# A nanobody against a pyridoxamine 5'-phosphate oxidase-like protein

The target was a pyridoxamine 5'-phosphate oxidase-like protein from Actinomycetes, possibly a single domain of it.

Target sequence: MISLDTLALQRTVLLETRKRDGSWVATPVSIVADAGRAYFRSYDAAGKAKRLRNFPQVRVAPCTMRGRPTGPAVAGSARLLSDEEAAPVRRMLAAKHPVLHGRLVPALHRRKGWTTLHYELTLEPS

The site combined strands, helices and loops, with a nonpolar stretch bordered by basic side chains. The binder was a 114-residue nanobody, numbered here sequentially along the chain, not by an antibody scheme.

Starting binder: QVQLVESGGGLVQAGGSLRLSCAASGSIFFALFAGWYRQAPGKQRELVAAIDYEGGIFYADSVKGRFTLSRDNAKNTVYLQMNSLKPEDTAVYYCNVDADSEYWGQGTQVTVSS

A model of the two together, with the target as the first chain:
């Protein structure tokens, strides 16, 4: 069973979000952790963000850089963060992924008007 | 180790077109990021175009409107369509699927003659 400590070591995890029909969609997300809490992001127009508006339940699995699962998925939930809560998460993501989250995501926000949603990930107790 | 194979380079006259391909080895092509970089002689490697898993696409100002990046998940391949090529686009082009990785392939040479 994966823990928040184990998640904090990952650059990328597989996040499973639930469709209306009960099936799961696995998508990669960048993961960051601080003070025993874990966080991830999504563009607001992405499928995972739409699914999370409907169902906050998630599963999280560790994966390789190429997205191959390396352990079983663990159940959890995602809570949408306020703008104030999101600011430090944006900085942590940019520090962990300087090109992707430090340059590209902000550039897409400026050029395309895409906004980024940030979430706290909470895992179910083992 | 990530193994990526760049192809599609060549010699082309100014105003011409080339399509570069980046194919990932292994069972699943999965990336938060896939990017094309280029390095001209005597210059540093620069990011040219990038796409993330969520479909966000970035272009450097020098290529915006001329280059188009696309992804074919069924073929596990990322493409860079380069139109209206200029001599200043001459470079070795590399792809990378982790923007912060130090691993780079051999690249594919693009030469644009005036």
């Amino acid at each position: 069973m994966i823990s928040l400590d184990t998640l904090a070591l990952q650059r990328t995890v597989l996040l499973e979000t639930r469709k209306r029909d009960g099936s799961w969609v696995a998508t990669p997300v960048s993961i960051v952790a601080d003070a025993g809490r874990a966080y991830f992001r999504s563009y607001d127009a992405a499928g995972k963000a739409k699914r999370l508006r409907n169902f906050p339940q998630v599963r999280v699995a560790p994966c390789t850089m190429r997205g191959r699962p390396t352990g079983p998925a663990v159940a959890g939930s995602a809570r949408l963060l306020s703008d104030e809560e999101a600011a430090p998460v944006r900085r942590m993501l940019a520090a962990k992924h300087p090109v992707l989250h430090g340059r590209l995501v902000p550039a897409l926000h400026r050029r395309k008007g895409w906004t980024t949603l940030h979430y706290e990930l909470t895992l179910e107790p083992s | 180790q990530v193994q990526l194979v760049e192809s599609g380079g060549g010699l082309v006259q100014a105003g011409g077109s080339l399509r570069l391909s980046c194919a990932a080895s292994g069972s699943i092509f999965f990336a938060l990021f896939a990017g094309w970089y280029r390095q001209a002689p005597g210059k540093q490697r620069e990011l040219v175009a990038a796409i993330d898993y969520e479909g966000g696409i970035f272009y450097a100002d020098s290529v915006k409107g001329r280059f188009t990046l696309s992804r074919d998940n069924a073929k596990n391949t990322v493409y860079l369509q380069m139109n209206s090529l200029k001599p200043e686009d001459t470079a070795v082009y590399y792809c990378n699927v982790d923007a912060d990785s130090e691993y780079w392939g051999q690249g594919t040479q693009v030469t644009v003659s005036s």

At the start, binder L32 and F33 in CDR1 lay against target P28, V29, V99, L100 and L104. CDR2 faced target R41, Y43 and K48, while CDR3 reached target R11, M65 and H97. All structures and outcomes here were model predictions, and experiments might show something different.

## CDR1 and CDR2 at the target's strands

Step 1 changed Y to D at position 53, and predicted binding rose. The CDR2 tyrosine had rested against target T27 and P28. The aspartate kept the P28 contact and added a salt bridge to target K48, while binder I28 picked up target R66. An acid probably suited this basic edge better than a ring did. The edit was carried forward.

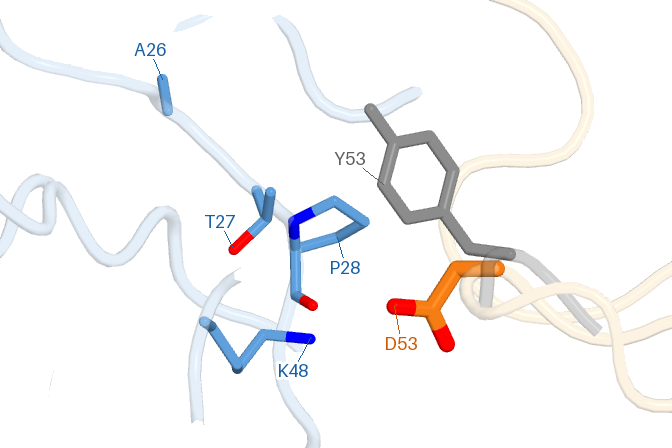
Y to D at position 53 near target T27, P28 and K48, with the old side chain gray, the new one orange and target residues blue. Dashes in these pictures mark polar contacts in a single prediction; the text counts only contacts that most of the models share.

Step 2 tried A to W at position 31, and the computed verdict was strongly detrimental. The CDR1 alanine had fitted against target P28 and R66, which the tryptophan only grazed. Nearby contacts shifted, with binder F30 gaining target A26 and P28 but binder F33 losing V99. The bulky ring may have displaced the loop. Alanine stayed.

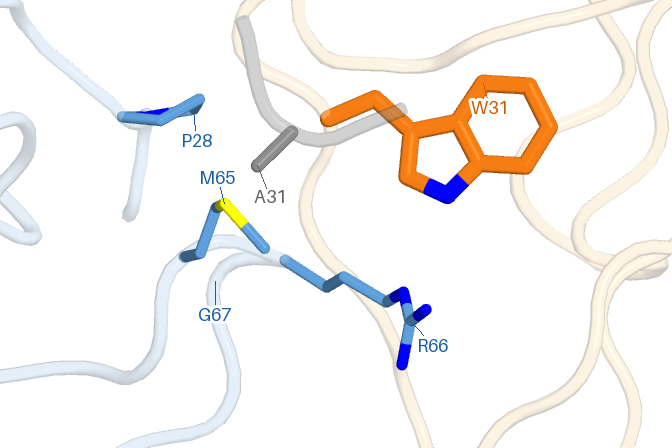
A to W at position 31, beside target P28, M65, R66 and G67.

Step 3 introduced L to F at position 32, producing a large predicted loss in binding. The leucine had nestled among target T12, P28, V29 and S30, whereas the variant could not be placed reliably on the target. Both side chains are nonpolar, so size or shape was the likelier problem. Leucine was retained.

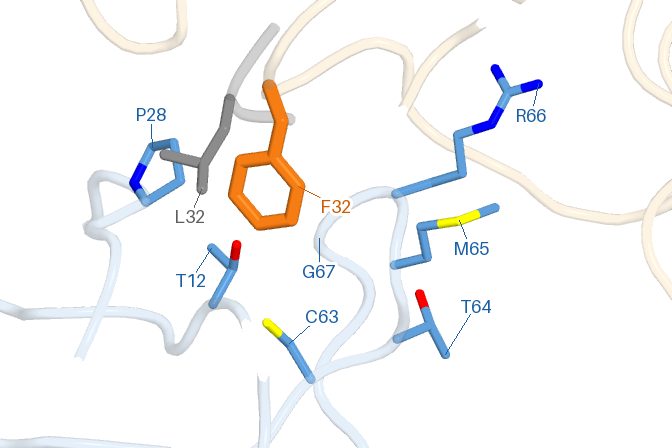
L to F at position 32, with target T12, P28 and the C63 to G67 loop.

Step 4 paired D to Q at position 52 with E to I at position 54, and the bottom line was much poorer predicted binding. Binder D52 had hydrogen-bonded to target Y43. Binder E54 had formed salt bridges with target R41 and K48 and hydrogen bonds with S42 and the Y43 backbone. Isoleucine could supply none of those side-chain bonds, but no dependable complex emerged and the blame could not be divided. Both edits were dropped.

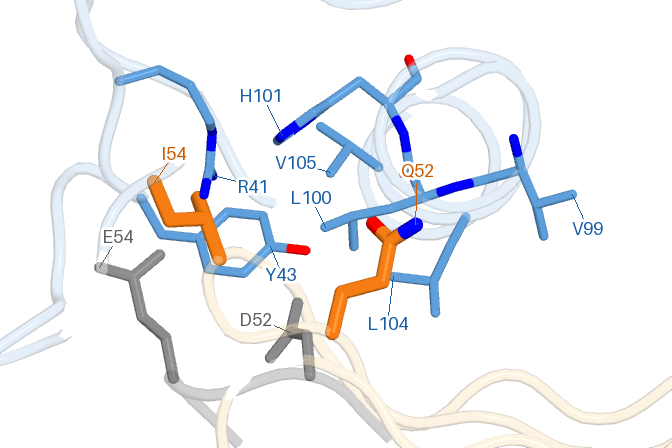
D to Q at position 52 and E to I at position 54, laid onto the earlier pose near target R41, Y43, L100 and L104.

Step 5 combined L to E at position 32, A to D at position 50 and Y to P at position 59, a large loss for modelled binding. The binder docked differently, with E32 leaving the leucine's seat for salt bridges to target R41 and K48. Position 50 swapped a faint contact with target L104 for one with W114, and P59 lost the tyrosine's backbone hydrogen bond to target R111. The new salt bridges evidently did not compensate, and the set was discarded.

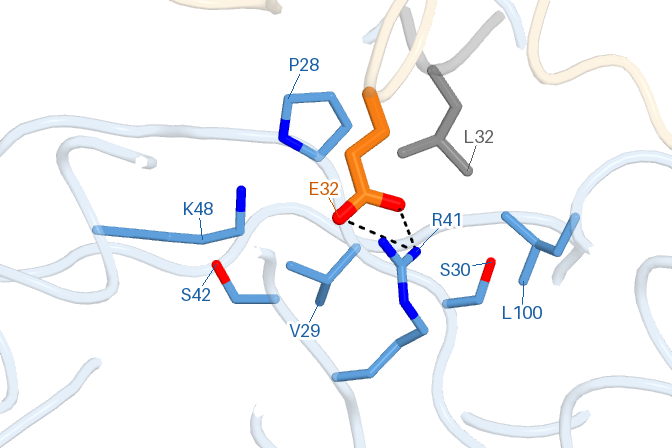
L to E at position 32, with target P28, V29, R41 and K48.

## The CDR2 glycines

Step 6 changed G to R at position 55, and predicted binding dropped. The glycine had just brushed target W114. The arginine found no lasting partner, and binder D98 lost some contact with target R11. These small changes did not clearly explain the result, though the turn may have needed glycine's flexibility. The edit was not kept.

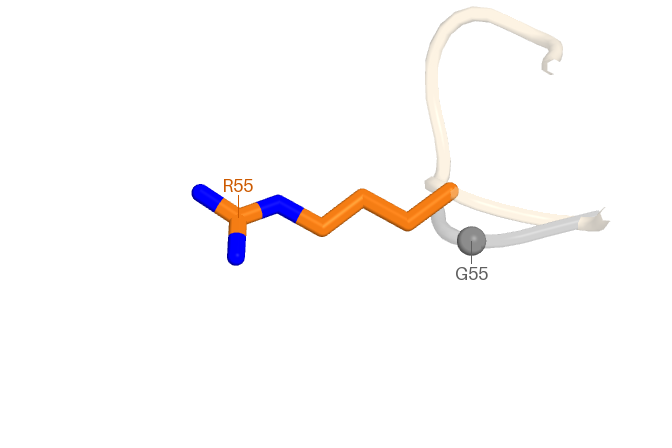
G to R at position 55, with no target residue close enough to be drawn.

Step 7 tested G to R at position 56, which was computed to be very detrimental. The glycine had sat lightly against target Y43, L108 and W114, and with arginine the binder's placement became uncertain. A long, charged side chain probably had no room among those bulky residues. Glycine remained.

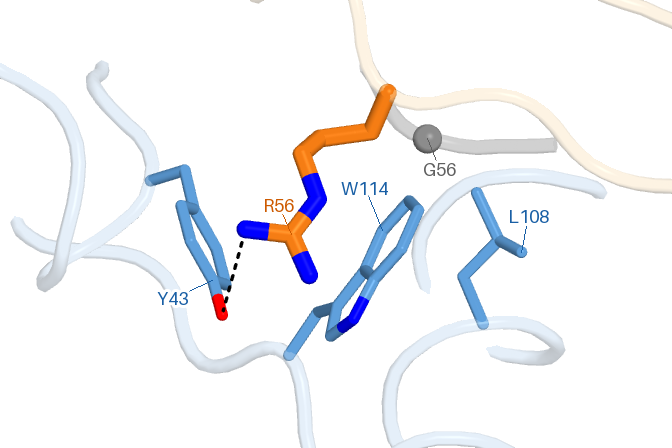
G to R at position 56, facing target Y43, L108 and W114.

## CDR3 at R11 and CDR2 at the helical face

Step 8 put D to Y at position 98 into the best design so far, and produced a steep fall in predicted binding. The aspartate had formed a salt bridge with target R11 and touched M65. The tyrosine variant gave no trustworthy complex, perhaps because the ring crowded this polar spot, and it was set aside.

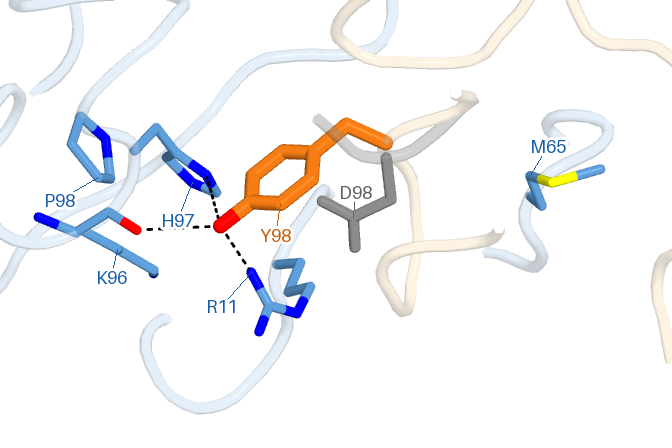
D to Y at position 98, near target R11, M65 and H97.

Step 9 brought together F to Y at position 30, F to M at position 58 and D to E at position 98, and the net result was improved predicted binding. Binder Y30 skimmed target A26 and P28, where phenylalanine had made no steady contact. Binder M58 lay against target R103 and L104, replacing the ring's contacts with L104, A107 and R111. Binder E98 kept the R11 salt bridge and added a hydrogen bond to target H97.

Binder A99 and D100 also gained hydrogen bonds to target T12 and M65, while CDR1 lost contacts with target R66 and S30. A better-seated CDR3 may have helped, but no single edit could be credited. All three were carried forward.

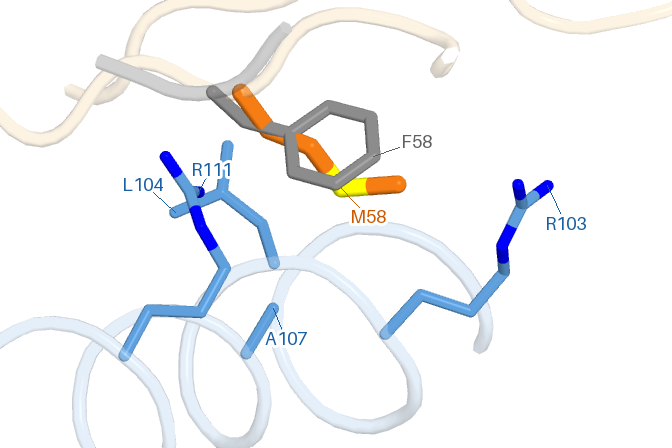
F to M at position 58, against target R103, L104, A107 and R111.

Step 10, D to L at position 52, was a major loss for predicted binding. The aspartate had hydrogen-bonded to target Y43 and touched L100, and the leucine variant had no credible docking. As in step 4, removing this acid went with a large decline, suggesting that the small polar group mattered despite its nonpolar neighbours. Aspartate stayed.

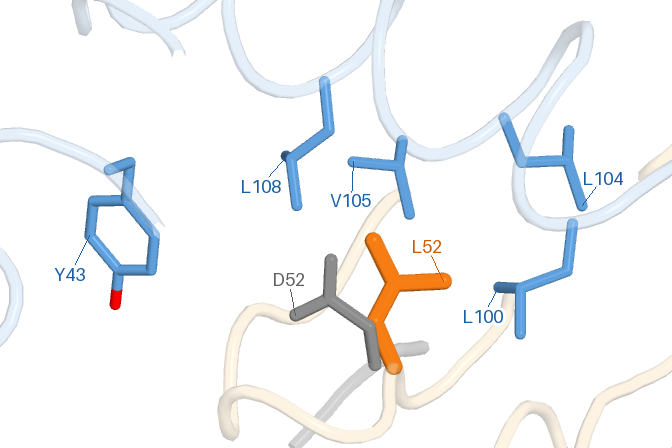
D to L at position 52, among target Y43, L100, L104 and L108.

Step 11 changed E to S at position 98 and D to R at position 100, and modelled binding increased. Serine kept the hydrogen bond to target H97 but gave up the R11 salt bridge, which binder E102 took over. Where D100 had hydrogen-bonded to target T12 and M65, R100 paired backbone to backbone with R11 and lay along C63 and T64. Binder F33 also reached target H97. The benefit seemed to come from how the whole loop settled, and the pair joined the best design so far.

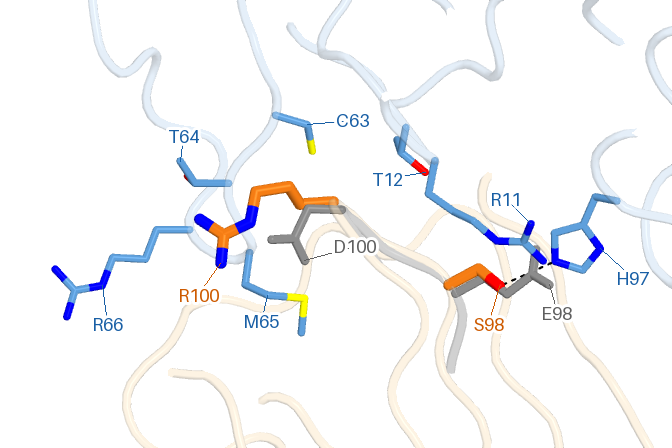
E to S at position 98 and D to R at position 100, with target R11, T12, C63, T64 and H97.

## The centre of the site and its rim

Step 12 tried L to Y at position 32, S to N at position 98 and A to H at position 99, and the predicted effect was severely detrimental. Binder L32 had sat against target P28, V29 and L100, S98 had bonded to H97, and the A99 backbone had bonded to T12. No reliable complex was found. Three enlargements may have overfilled the interface, and none was kept.

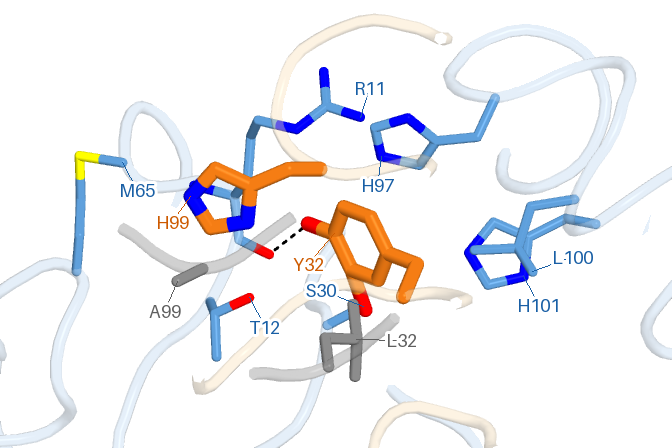
L to Y at position 32 and A to H at position 99, near target R11, T12, H97 and L100.

Step 13 introduced L to R at position 32 and caused a large loss in computed binding. The leucine's partners, target P28, V29 and L100, were all nonpolar, and the arginine variant could not be docked convincingly. Burying a long, charged side chain there was probably costly. Leucine again stayed.

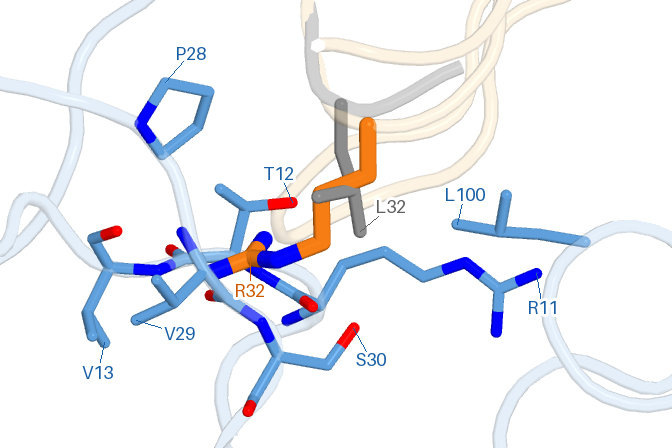
L to R at position 32, laid onto the earlier pose beside target P28, V29 and L100.

Step 14 joined D to E at position 53 with S to D at position 98, and came out with far poorer predicted binding. Binder E53 still touched target P28, but its salt bridge moved from K48 to R41. Binder D98 traded the H97 hydrogen bond for a salt bridge to target R11, and binder R100 now sat near R11's like charge. Binder F33 lost target H97, and A99 lost its backbone pairing with target T12. The extra salt bridge apparently did not repay that disruption, and neither edit was adopted.

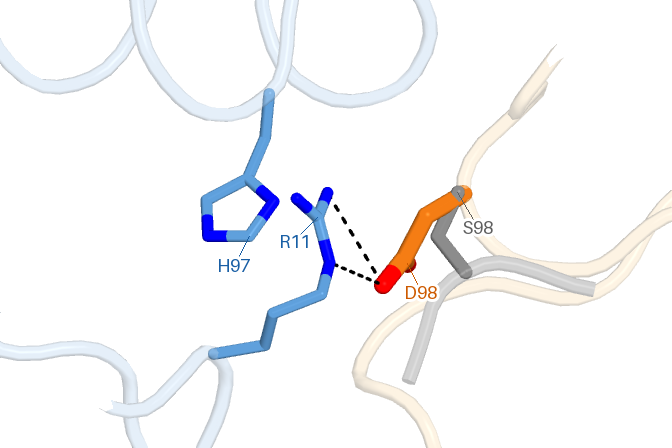
S to D at position 98 near target R11 and H97, with the old binder laid onto the new pose.

Step 15 made G to R at position 56, M to L at position 58 and S to T at position 101, together a heavy loss for predicted binding. Binder M58 had lain against target R103 and L104, while G56 had only skimmed L104, L108 and W114, and S101 had grazed R11. The variant's position was unresolved. R56 had done similar damage alone in step 7, so little could be learned about the other two edits. All were dropped.

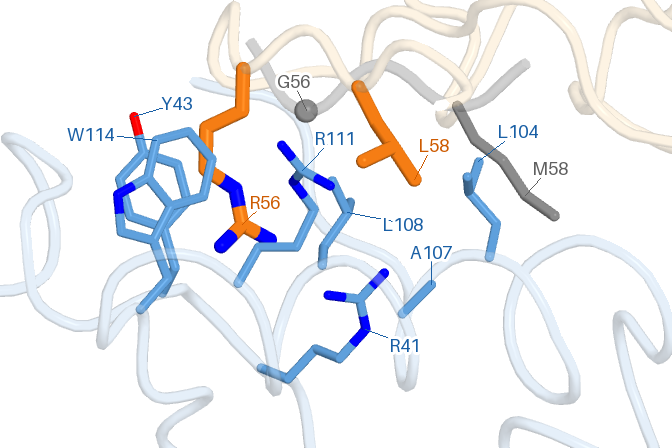
G to R at position 56 and M to L at position 58, with target Y43, L104, L108 and W114.

Step 16 changed G to D at position 26, and predicted binding declined. The aspartate replaced glycine's backbone hydrogen bond to target R66 with a salt bridge. Binder S98 switched from target H97 to R11, F33 lost H97, and A99 lost its backbone pairing with T12. A gain at the rim seemed to have unsettled the centre, so glycine was kept.

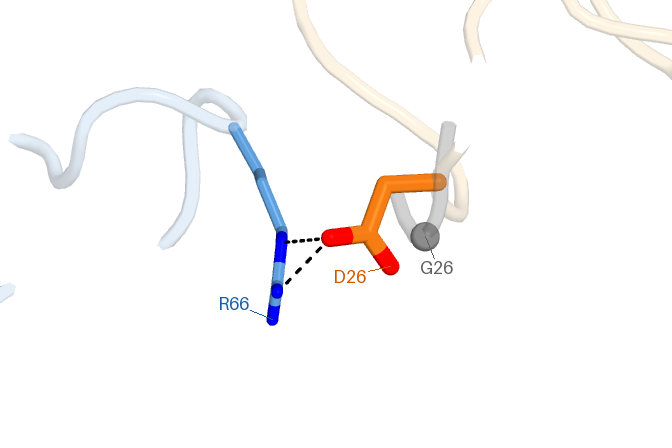
G to D at position 26, next to target R66.

Step 17 tested D to L at position 52, M to Y at position 58 and R to D at position 100, with a strongly detrimental computed outcome. The original residues had engaged target Y43 and L100, R103 and L104, and R11, C63 and T64, respectively. No dependable complex remained. L52 could have sufficed, given step 10, which left its companions unjudged. The set was discarded.

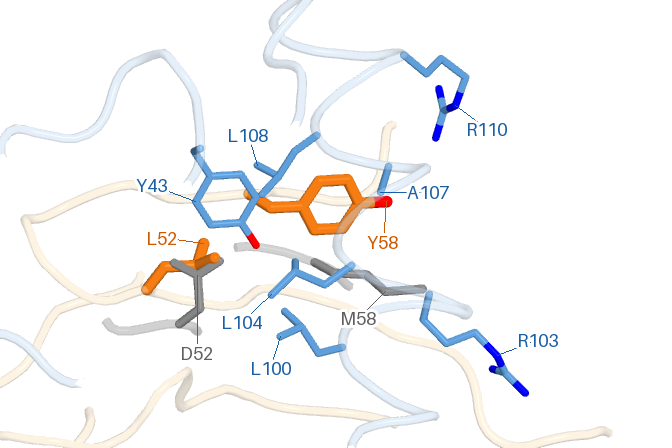
D to L at position 52 and M to Y at position 58, with target Y43, L100, R103 and L104.

Step 18 introduced S to Q at position 98, giving a loss in predicted binding. Glutamine hydrogen-bonded to both target R11 and H97, where serine had reached only H97. Yet the contact of binder F33 with target H97 and the backbone pairing of binder A99 with target T12 vanished, as in steps 14 and 16. With CDR3 arranged this way, the longer side chain probably nudged its neighbours away. Serine stayed.

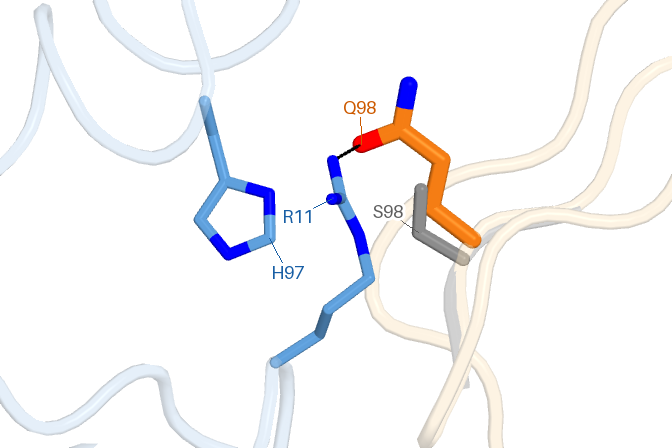
S to Q at position 98, with target R11 and H97.

Step 19 paired L to Y at position 32 with E to Q at position 102, and the upshot was much weaker predicted binding. The edits removed the leucine that met target P28, V29 and L100 and the charge that paired with target R11. The binder could not be placed with any certainty. Earlier results at position 32 made tyrosine a suspect, but neither edit was isolated, and neither was kept.

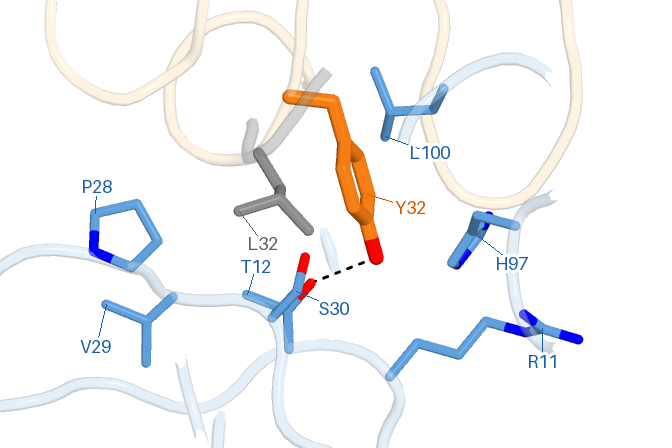
L to Y at position 32, among target T12, P28, V29 and L100.

## The interface as a whole

The best design overall came from step 11. It differed from the start by Y30, D53, M58, S98 and R100, and its predicted binding was far better, with a confidently modelled interface.

Final binder: QVQLVESGGGLVQAGGSLRLSCAASGSIFYALFAGWYRQAPGKQRELVAAIDDEGGIMYADSVKGRFTLSRDNAKNTVYLQMNSLKPEDTAVYYCNVSARSEYWGQGTQVTVSS

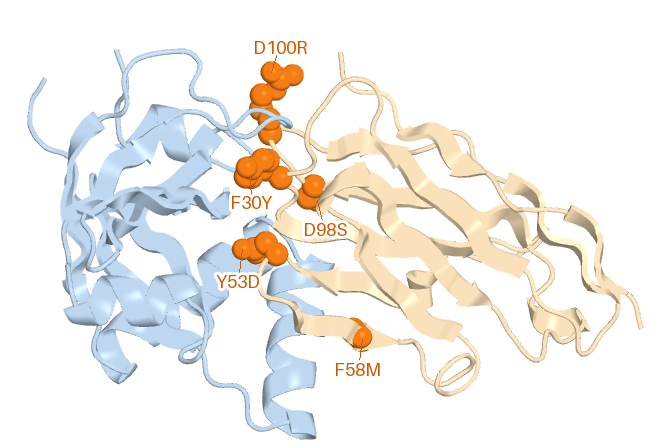
The whole final complex, with the target pale blue, the binder pale orange and side chains that differ from the start as orange spheres.

The predictions favored a closely fitted nonpolar centre, with binder L32 against target P28, V29 and L100, and binder F33 against H97, V99 and L100. Every variant that replaced L32, whether with a ring or a charge, did far worse. Binder M58 covered target R103 and L104, although its own contribution was never isolated.

In CDR2 they favored three acids: D52 hydrogen-bonded to target Y43, D53 paired with K48, and E54 bridging R41 and K48. In CDR3 they favored a small polar residue at position 98 toward target H97, the backbones of A99 and R100 paired with target T12 and R11, and E102 supplying the salt bridge to R11.

The predictions argued against bulky rings at binder positions 31, 32 and 98, arginine in place of G55 or G56, and leucine at position 52. They also disfavored extra salt bridges or hydrogen bonds that came at the cost of the binder's contacts with target T12 and H97.